The target was a CENP-V/GFA domain-containing protein from Pseudomonadota.

Target sequence: MAEPITRGYCQCQATAWEFTGAATWQCYCHCDDCRRNCAAPVVAWLGVPLRQFRWTGAAPKTRESSPGVFRHFCADCGSPMGFEADHYAGGMHLYAGSLEHPETFAPTFHVNYQAKLPWLQMNDDLVKYDGTLLHNPEDLSTYD

Starting minibinder: QTAKQIEQKFQMLLFAASGESDADLDKAIEIARKTVEKASKTDPALAAKLQAHLNSFLNHVEDRRERLRRRAQQ

Co-folded model of the target and the binder:
Amino acid sequence: MAEPITRGYCQCQATAWEFTGAATWQCYCHCDDCRRNCAAPVVAWLGVPLRQFRWTGAAPKTRESSPGVFRHFCADCGSPMGFEADHYAGGMHLYAGSLEHPETFAPTFHVNYQAKLPWLQMNDDLVKYDGTLLHNPEDLSTYD
Amino acid sequence: QTAKQIEQKFQMLLFAASGESDADLDKAIEIARKTVEKASKTDPALAAKLQAHLNSFLNHVEDRRERLRRRAQQ
Repeated sequence: MAEPITRGYCQCQATAWEFTGAATWQCYCHCDDCRRNCAAPVVAWLGVPLRQFRWTGAAPKTRESSPGVFRHFCADCGSPMGFEADHYAGGMHLYAGSLEHPETFAPTFHVNYQAKLPWLQMNDDLVKYDGTLLHNPEDLSTYD
Repeated sequence: QTAKQIEQKFQMLLFAASGESDADLDKAIEIARKTVEKASKTDPALAAKLQAHLNSFLNHVEDRRERLRRRAQQ
């Protein structure tokens, strides 16, 4: 069967992207950097391997916001469009708000949950994780 | 623990593993493969979902290693 194609674009539609196949993860991040970068109380993310990803519209502008952290945004409208980091090399991290069909976003977990703002009410049964680092590799043995 | 909860936890832990060192990453991959194998014996539908997530993660790891190699040559 042909792999599905997922598309997204910025507010002005000049900058666009697509990825084939499935995103590696879809999640919410509550950290302060995410909130500030997007002017949002929480940010919805999709992570995709770079081999599955390409820009399809006008090239984004890129800013190295701190050493090894690269933020891609539309040069025309300023929409944040992607995130790459050396400590997450090999992946493009995309914003669910940029999806052509944002209603298809299917998150399965929260990260940096300890930083969730107290006034933000989210009523879901998703797994909530404090931080982003793996505590113990044996936790991947998900059968008790 | 439901199949949905197992899948969610698996994806979250793969995300967390993506930021680890290469040695810890290799160990995480080995454990993830065993988890998929165990699921395949009792719940083939779940195992297929976990395998798809693992395959996507492995592409991520391969891309990470290639990018780091190129960067080290500069």

All structures and binding outcomes described here were computed, with no experimental measurement behind them.

The first mutant combined binder Phe10 to Val with Ala16 to Trp, and the modelled interaction got much weaker. In the starting baseline, these first-helix residues touched target Thr142 and the Leu133/Leu134 pair, respectively. The mutant could not be placed reliably on the target. Tryptophan may have crowded the leucines, or valine may have fallen short of the threonine, but the effects were not separated.

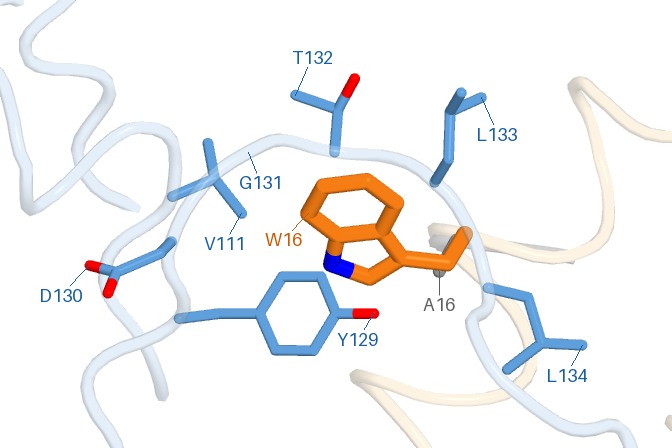
Ala16 to Trp, overlaid on the baseline pose near target Leu133 and Leu134, with the old side chain gray, the new one orange and target residues blue. Here and below, any dashes link polar atoms that lie close in one sampled model; the discussion ignores those that don't recur across predictions.

Glu62 to Thr, in the binder's third helix, was predicted to be very harmful. The glutamate had rested against target Arg51, and no trustworthy complex emerged without it. A short, neutral threonine probably made a poor partner for the positively charged arginine, and its branched side chain is also less suited to a helix.

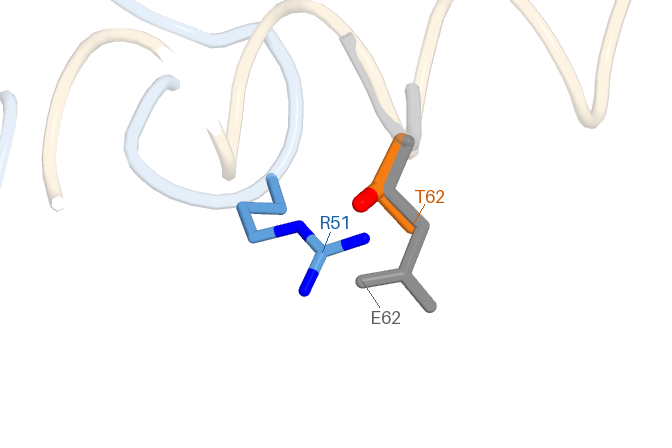
Glu62 to Thr beside target Arg51, superimposed on the baseline pose.

Computed binding went down sharply when binder Ile6 to Gln was paired with Ser56 to His. Ile6 had contacted target Tyr143, while Ser56, in the third helix, had hydrogen bonded to target Thr24 and the Ala22 backbone. The mutant's binding mode was uncertain. Histidine may have been too large for the serine's site, although losing the hydrophobic isoleucine could also have contributed.

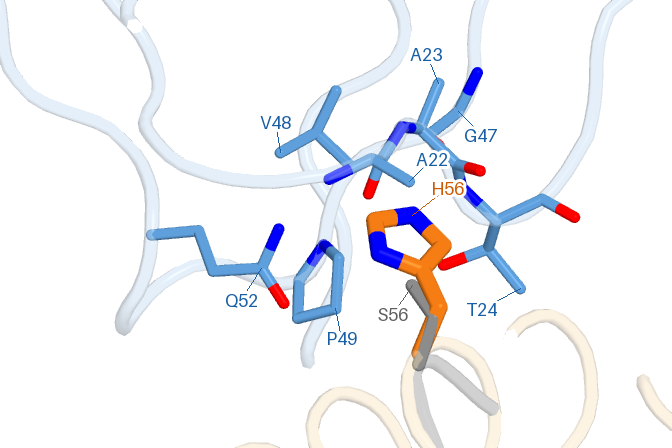
Ser56 to His on the baseline pose, near target Ala22, Thr24 and Pro49.

Changing binder Phe15 to Ile gave a poorer predicted binder. The phenylalanine had reached from the first helix to target Trp25, Phe109, Val111 and Thr132. Isoleucine kept the aromatic partners but traded the others for target Leu133, and the binder shifted, losing the contact between its Leu14 and target Leu140. A broad, flat ring seemed to fill this patch better than a smaller branched side chain.

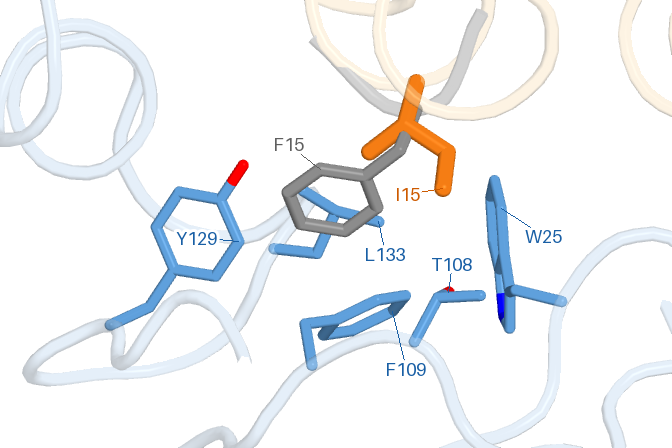
Phe15 to Ile near target Trp25, Phe109 and Leu133, with the old binder overlaid on the new pose.

Lys9 to Tyr and Leu13 to Phe, made together in the binder's first helix, were expected to reduce affinity. Lys9 had lain against target Thr142, and Leu13 against target Asp139 and Leu140. The new rings may have been awkward to accommodate along that stretch, but there was no dependable model of their contacts, and neither change was tested alone.

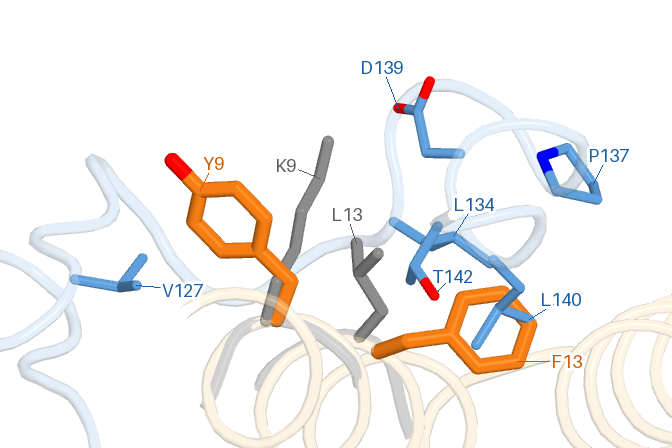
Lys9 to Tyr and Leu13 to Phe on the baseline pose, with target Asp139, Leu140 and Thr142.

With binder Arg64 to Thr, the modelled interaction became far weaker. The arginine had extended from the third helix to Ala89 in a target loop, whereas the mutant had no well-defined bound position. Threonine plausibly offered neither the reach of arginine nor a suitable replacement interaction with that loop.

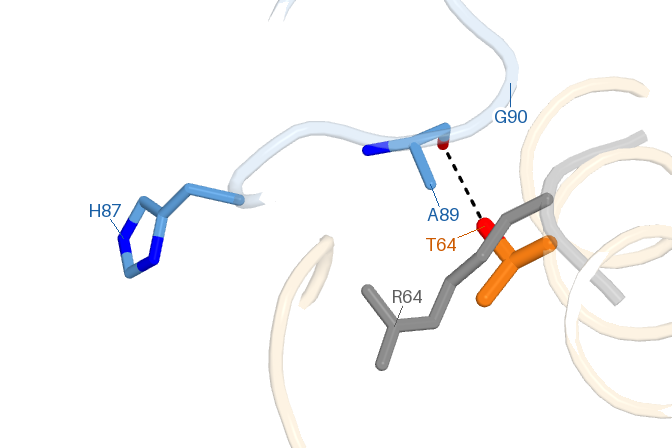
Arg64 to Thr next to target His87, Ala89 and Gly90.

At the same binder position, Arg64 to Asp was predicted to be harmful, though less so than threonine. Aspartate kept the contact with target Ala89 and hydrogen bonded to the Gly90 backbone, which may have softened the loss. Other contacts rearranged, with binder Leu14 and Ile31 both leaving target Leu140. Since reversing the charge cost less than removing it, charge alone could not explain this position.

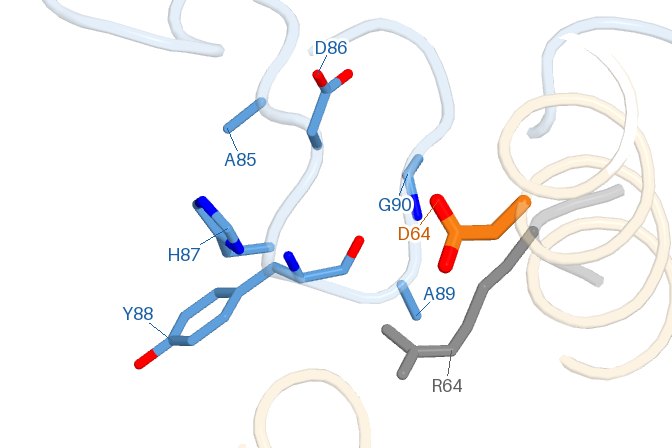
Arg64 to Asp beside the target segment from Ala85 to Gly90.

Binder Asp63 to Thr sent computed binding down steeply. This third-helix aspartate had formed a salt bridge with target Arg51, hydrogen bonded to the backbone of Leu50 and Arg51, and touched Gly90. No convincing placement was found for the mutant. A carboxylate can accept backbone hydrogen bonds while pairing with a positive charge, a combination that threonine presumably could not replace.

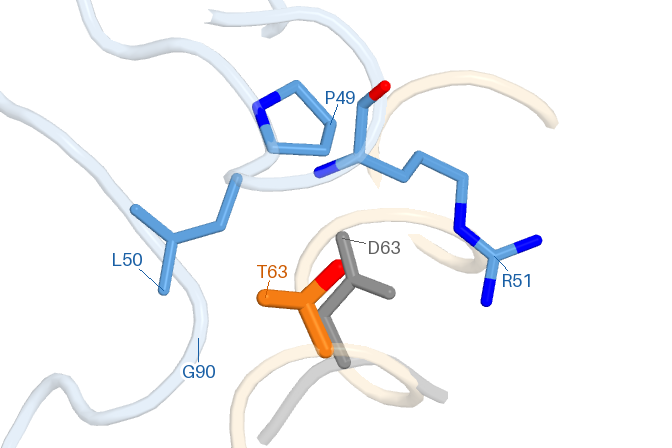
Asp63 to Thr overlaid on the baseline pose, with target Leu50, Arg51 and Gly90.

Gln8 to Leu, in the binder's first helix, produced a much poorer predicted binder. Glutamine had sat against target Thr108 and Leu126, and the mutant's interface could not be modelled with confidence. The polar amide may have mattered, but those contacts alone did not explain so large a loss.

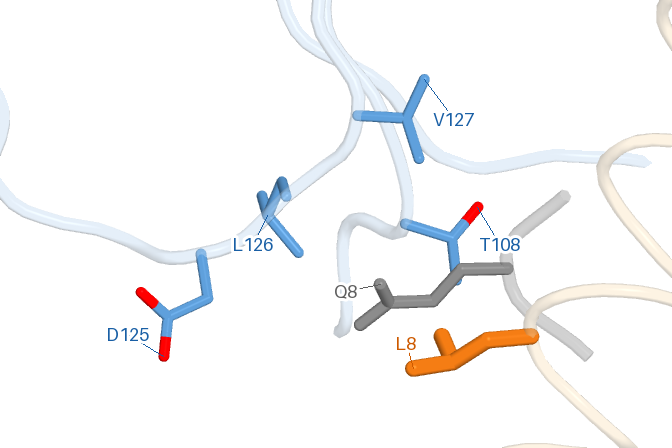
Gln8 to Leu near target Thr108, Leu126 and Val127.

The modelled interaction got stronger with binder His60 to Met. From the third helix, histidine had contacted target Pro49 and Gly90. Methionine kept both and also reached target Thr24, Trp25, Gly47 and Val48, while a backbone hydrogen bond appeared between binder Ser18 and target Ala89. A flexible, nonpolar chain probably followed this surface more closely than a rigid, polar ring. This mutant became the baseline.

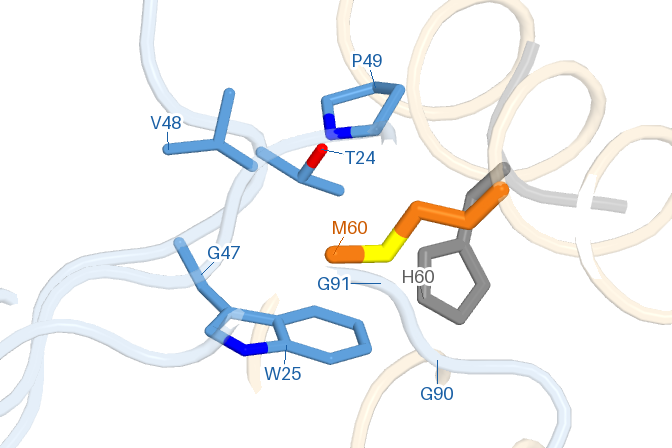
His60 to Met among target Thr24, Trp25, Pro49 and Gly90.

On that background, binder Ser56 to Ala was expected to reduce affinity. Alanine still touched target Thr24 but could not hydrogen bond to it. Since the change removed only a hydroxyl, that bond was the likely cause, and new contacts elsewhere, including binder Gln1 with target Asp144, did not compensate.

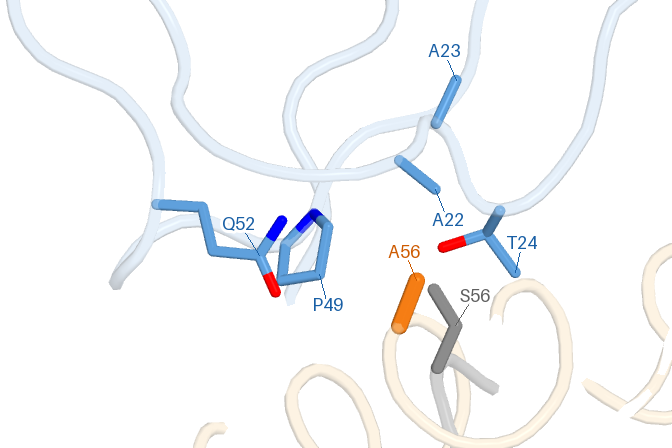
Ser56 to Ala beside target Ala22, Ala23 and Thr24.

Ala28 to Leu, in the binder's second helix, left computed binding about the same. Alanine had only grazed target Leu134 and Leu140, whereas leucine settled against Leu134 and Pro137. Other contacts came and went, and losses such as binder Phe57 with target Trp25 may have offset the added packing. The change was not kept.

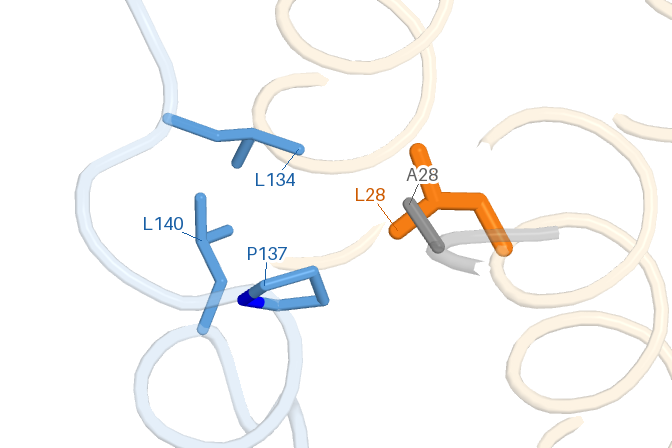
Ala28 to Leu with target Leu134, Pro137 and Leu140.

Binder His53 to Asn was predicted to be helpful. The third-helix histidine had lacked a consistent partner, but asparagine hydrogen bonded to the backbone of target Ala23. Its compact amide apparently suited the distance to that loop, and the gain came despite losses elsewhere, including the bond from binder Ser18 to target Ala89. Asn53 joined Met60 in the baseline.

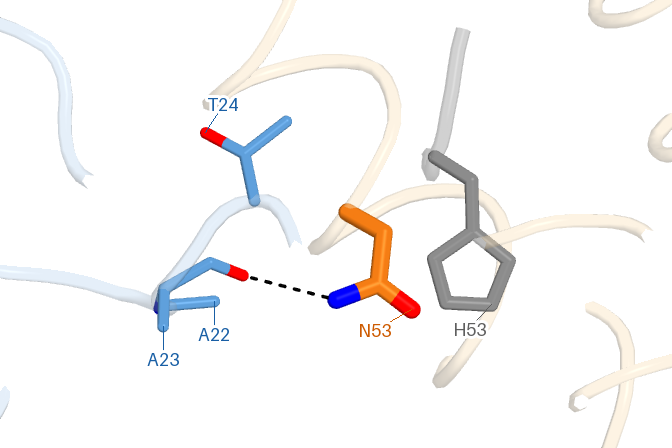
His53 to Asn next to target Ala22, Ala23 and Thr24.

When binder Ser56 to Ala was repeated with Asn53 present, the modelled interaction got much weaker. Here serine had hydrogen bonded to the backbones of target Ala22 and Thr24, as well as the Thr24 side chain. Alanine offered only packing against target Thr24 and Pro49. The richer network around the hydroxyl could explain why removing it cost more than before.

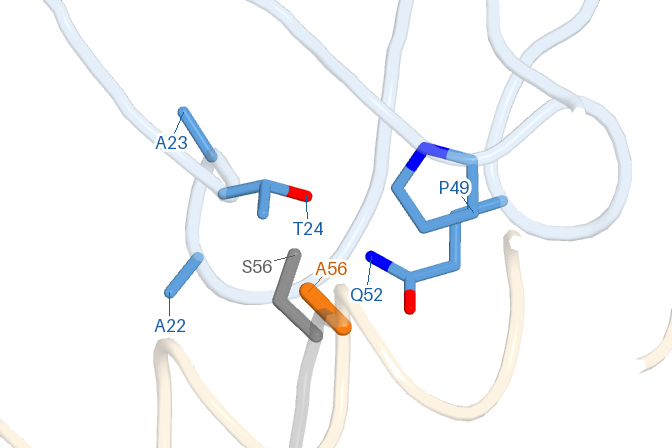
Ser56 to Ala near target Ala22, Thr24 and Pro49.

Combining binder Ser56 to Ala with Met60 to His made a poorer predicted binder than the baseline. Alanine again lost the serine's hydrogen bonds, but the restored histidine formed its own to target Thr24 while contacting Trp25, Pro49 and nearby residues. That substitute bond may be why the penalty was smaller than for Ser56 to Ala alone, suggesting that these neighbouring helix positions influenced each other. The baseline kept Ser56 and Met60.

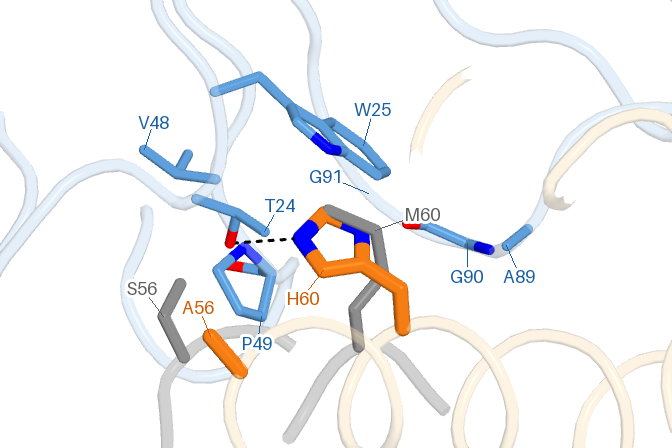
Ser56 to Ala and Met60 to His with target Thr24, Trp25, Pro49 and Gly90.

Computed binding went up with binder Met12 to Phe plus Arg67 to Ile. Like methionine, Phe12 lay against target Phe109, Val111, Tyr129, Thr132 and Leu134, though it no longer met Leu133. In the third helix, Arg67 had leaned on target Leu50, which isoleucine only brushed. A rigid ring may have fitted the partly aromatic patch better, but the contacts showed no obvious gain, and neither change could be credited alone. Both were carried forward.

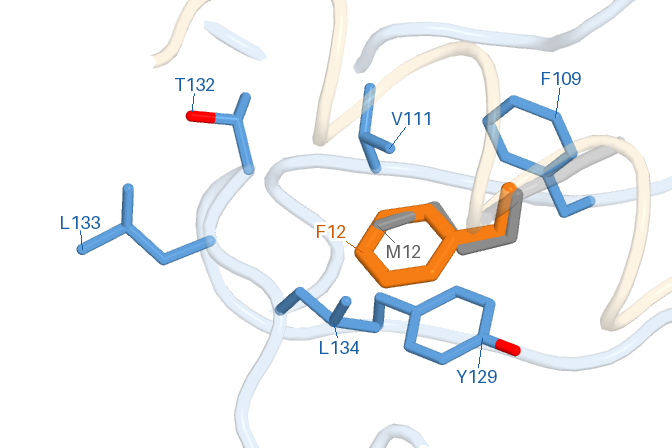
Met12 to Phe among target Phe109, Val111, Tyr129 and Leu134.

Asn59 to Tyr, in the binder's third helix, was expected to reduce affinity. Both side chains touched target Pro49 and Arg51, but tyrosine replaced the hydrogen bond to target Gln52 with simple packing. Binder Asp63 also lost its bonds to the target backbone at Leu50 and Arg51, so the larger ring seemed to disturb the polar site a helical turn away.

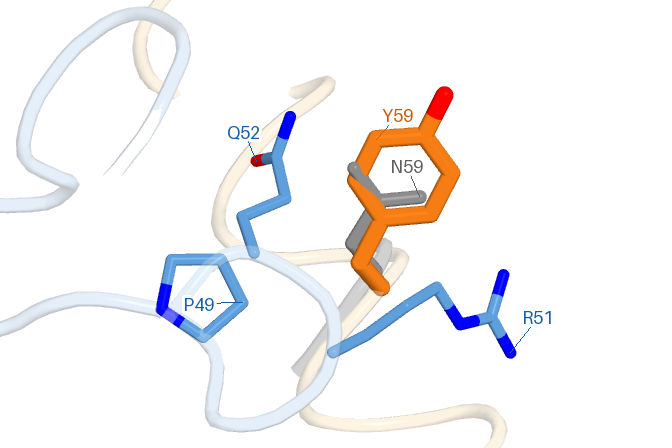
Asn59 to Tyr beside target Pro49, Arg51 and Gln52.

Binder Leu14 to Asp was predicted to be severely harmful. In this baseline the first-helix leucine rested on target Thr24, and the mutant yielded no reliable bound arrangement. Aspartate probably put a charge where shedding water was costly, and it may also have destabilized the helix.

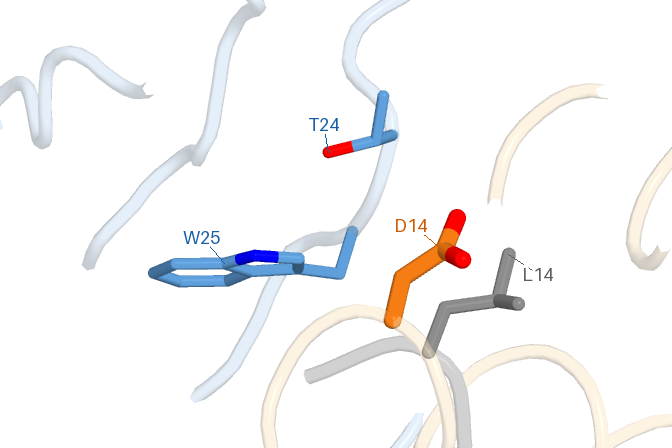
Leu14 to Asp on the baseline pose, near target Thr24 and Trp25.

Leu46 to Trp, in the binder's third helix, was predicted to be harmless but brought no gain. Either side chain made only glancing contact with target Tyr143, so the extra bulk seemed to add little useful surface. Binder Ser56 meanwhile switched its hydrogen bonding from target Thr24 to Gln52. The baseline retained leucine.

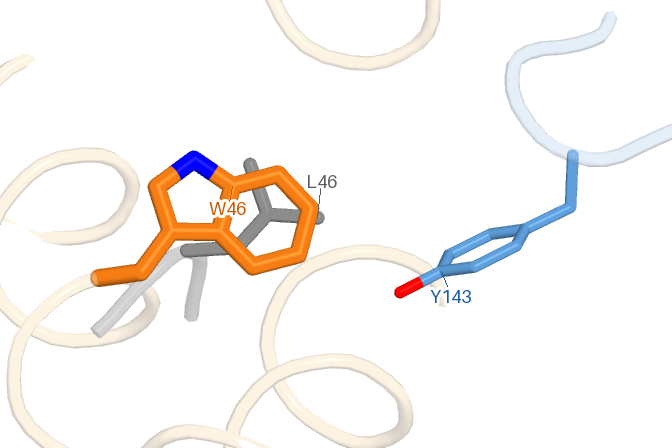
Leu46 to Trp near target Tyr143.

The best design overall carried Met12 to Phe, His53 to Asn, His60 to Met and Arg67 to Ile. It was a far better predicted binder than the start, and its complex was modelled with confidence.

Final sequence: QTAKQIEQKFQFLLFAASGESDADLDKAIEIARKTVEKASKTDPALAAKLQANLNSFLNMVEDRREILRRRAQQ

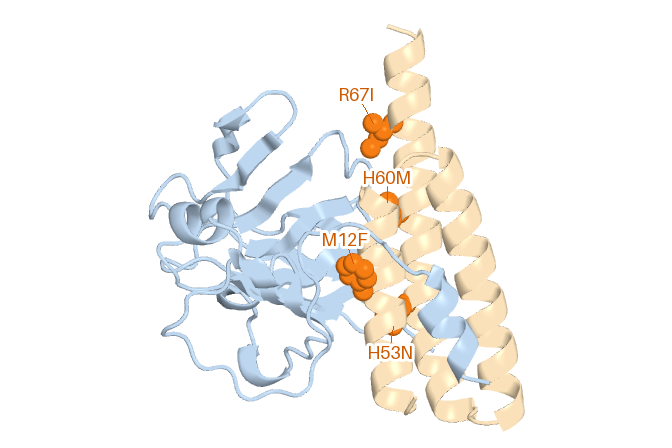
The whole final complex, with the target pale blue, the binder pale orange and side chains that differ from the start as orange spheres.

For this target, the predictions favored a largely hydrophobic face on the binder's first helix. Aromatic Phe15 covered target Trp25, Phe109 and Val111, with Phe12 alongside it, although the evidence for Phe12 came from a paired change. Leucine was preferred to a charged aspartate at binder position 14. At position 8, glutamine was preferred to leucine, and in the final model it hydrogen bonded to the backbone of target Val127.

On the binder's third helix, the predictions favored compact polar side chains around a flexible, nonpolar Met60. Asn53 and Ser56 engaged target Ala22 through Thr24, Asn59 bonded to target Gln52, and acidic Glu62 and Asp63 paired with target Arg51. Arginine was the best residue tried at binder position 64, facing the target loop around Ala89.

The changes to avoid, by these predictions, were threonine at binder positions 62 to 64, loss of the Ser56 hydroxyl, a bulky ring at 59 and loss of the ring at 15. Larger aromatics at binder positions 9, 13 and 16 were also suspect, though tested only in paired changes, while extra hydrophobic bulk at peripheral positions 28 and 46 brought no computed benefit.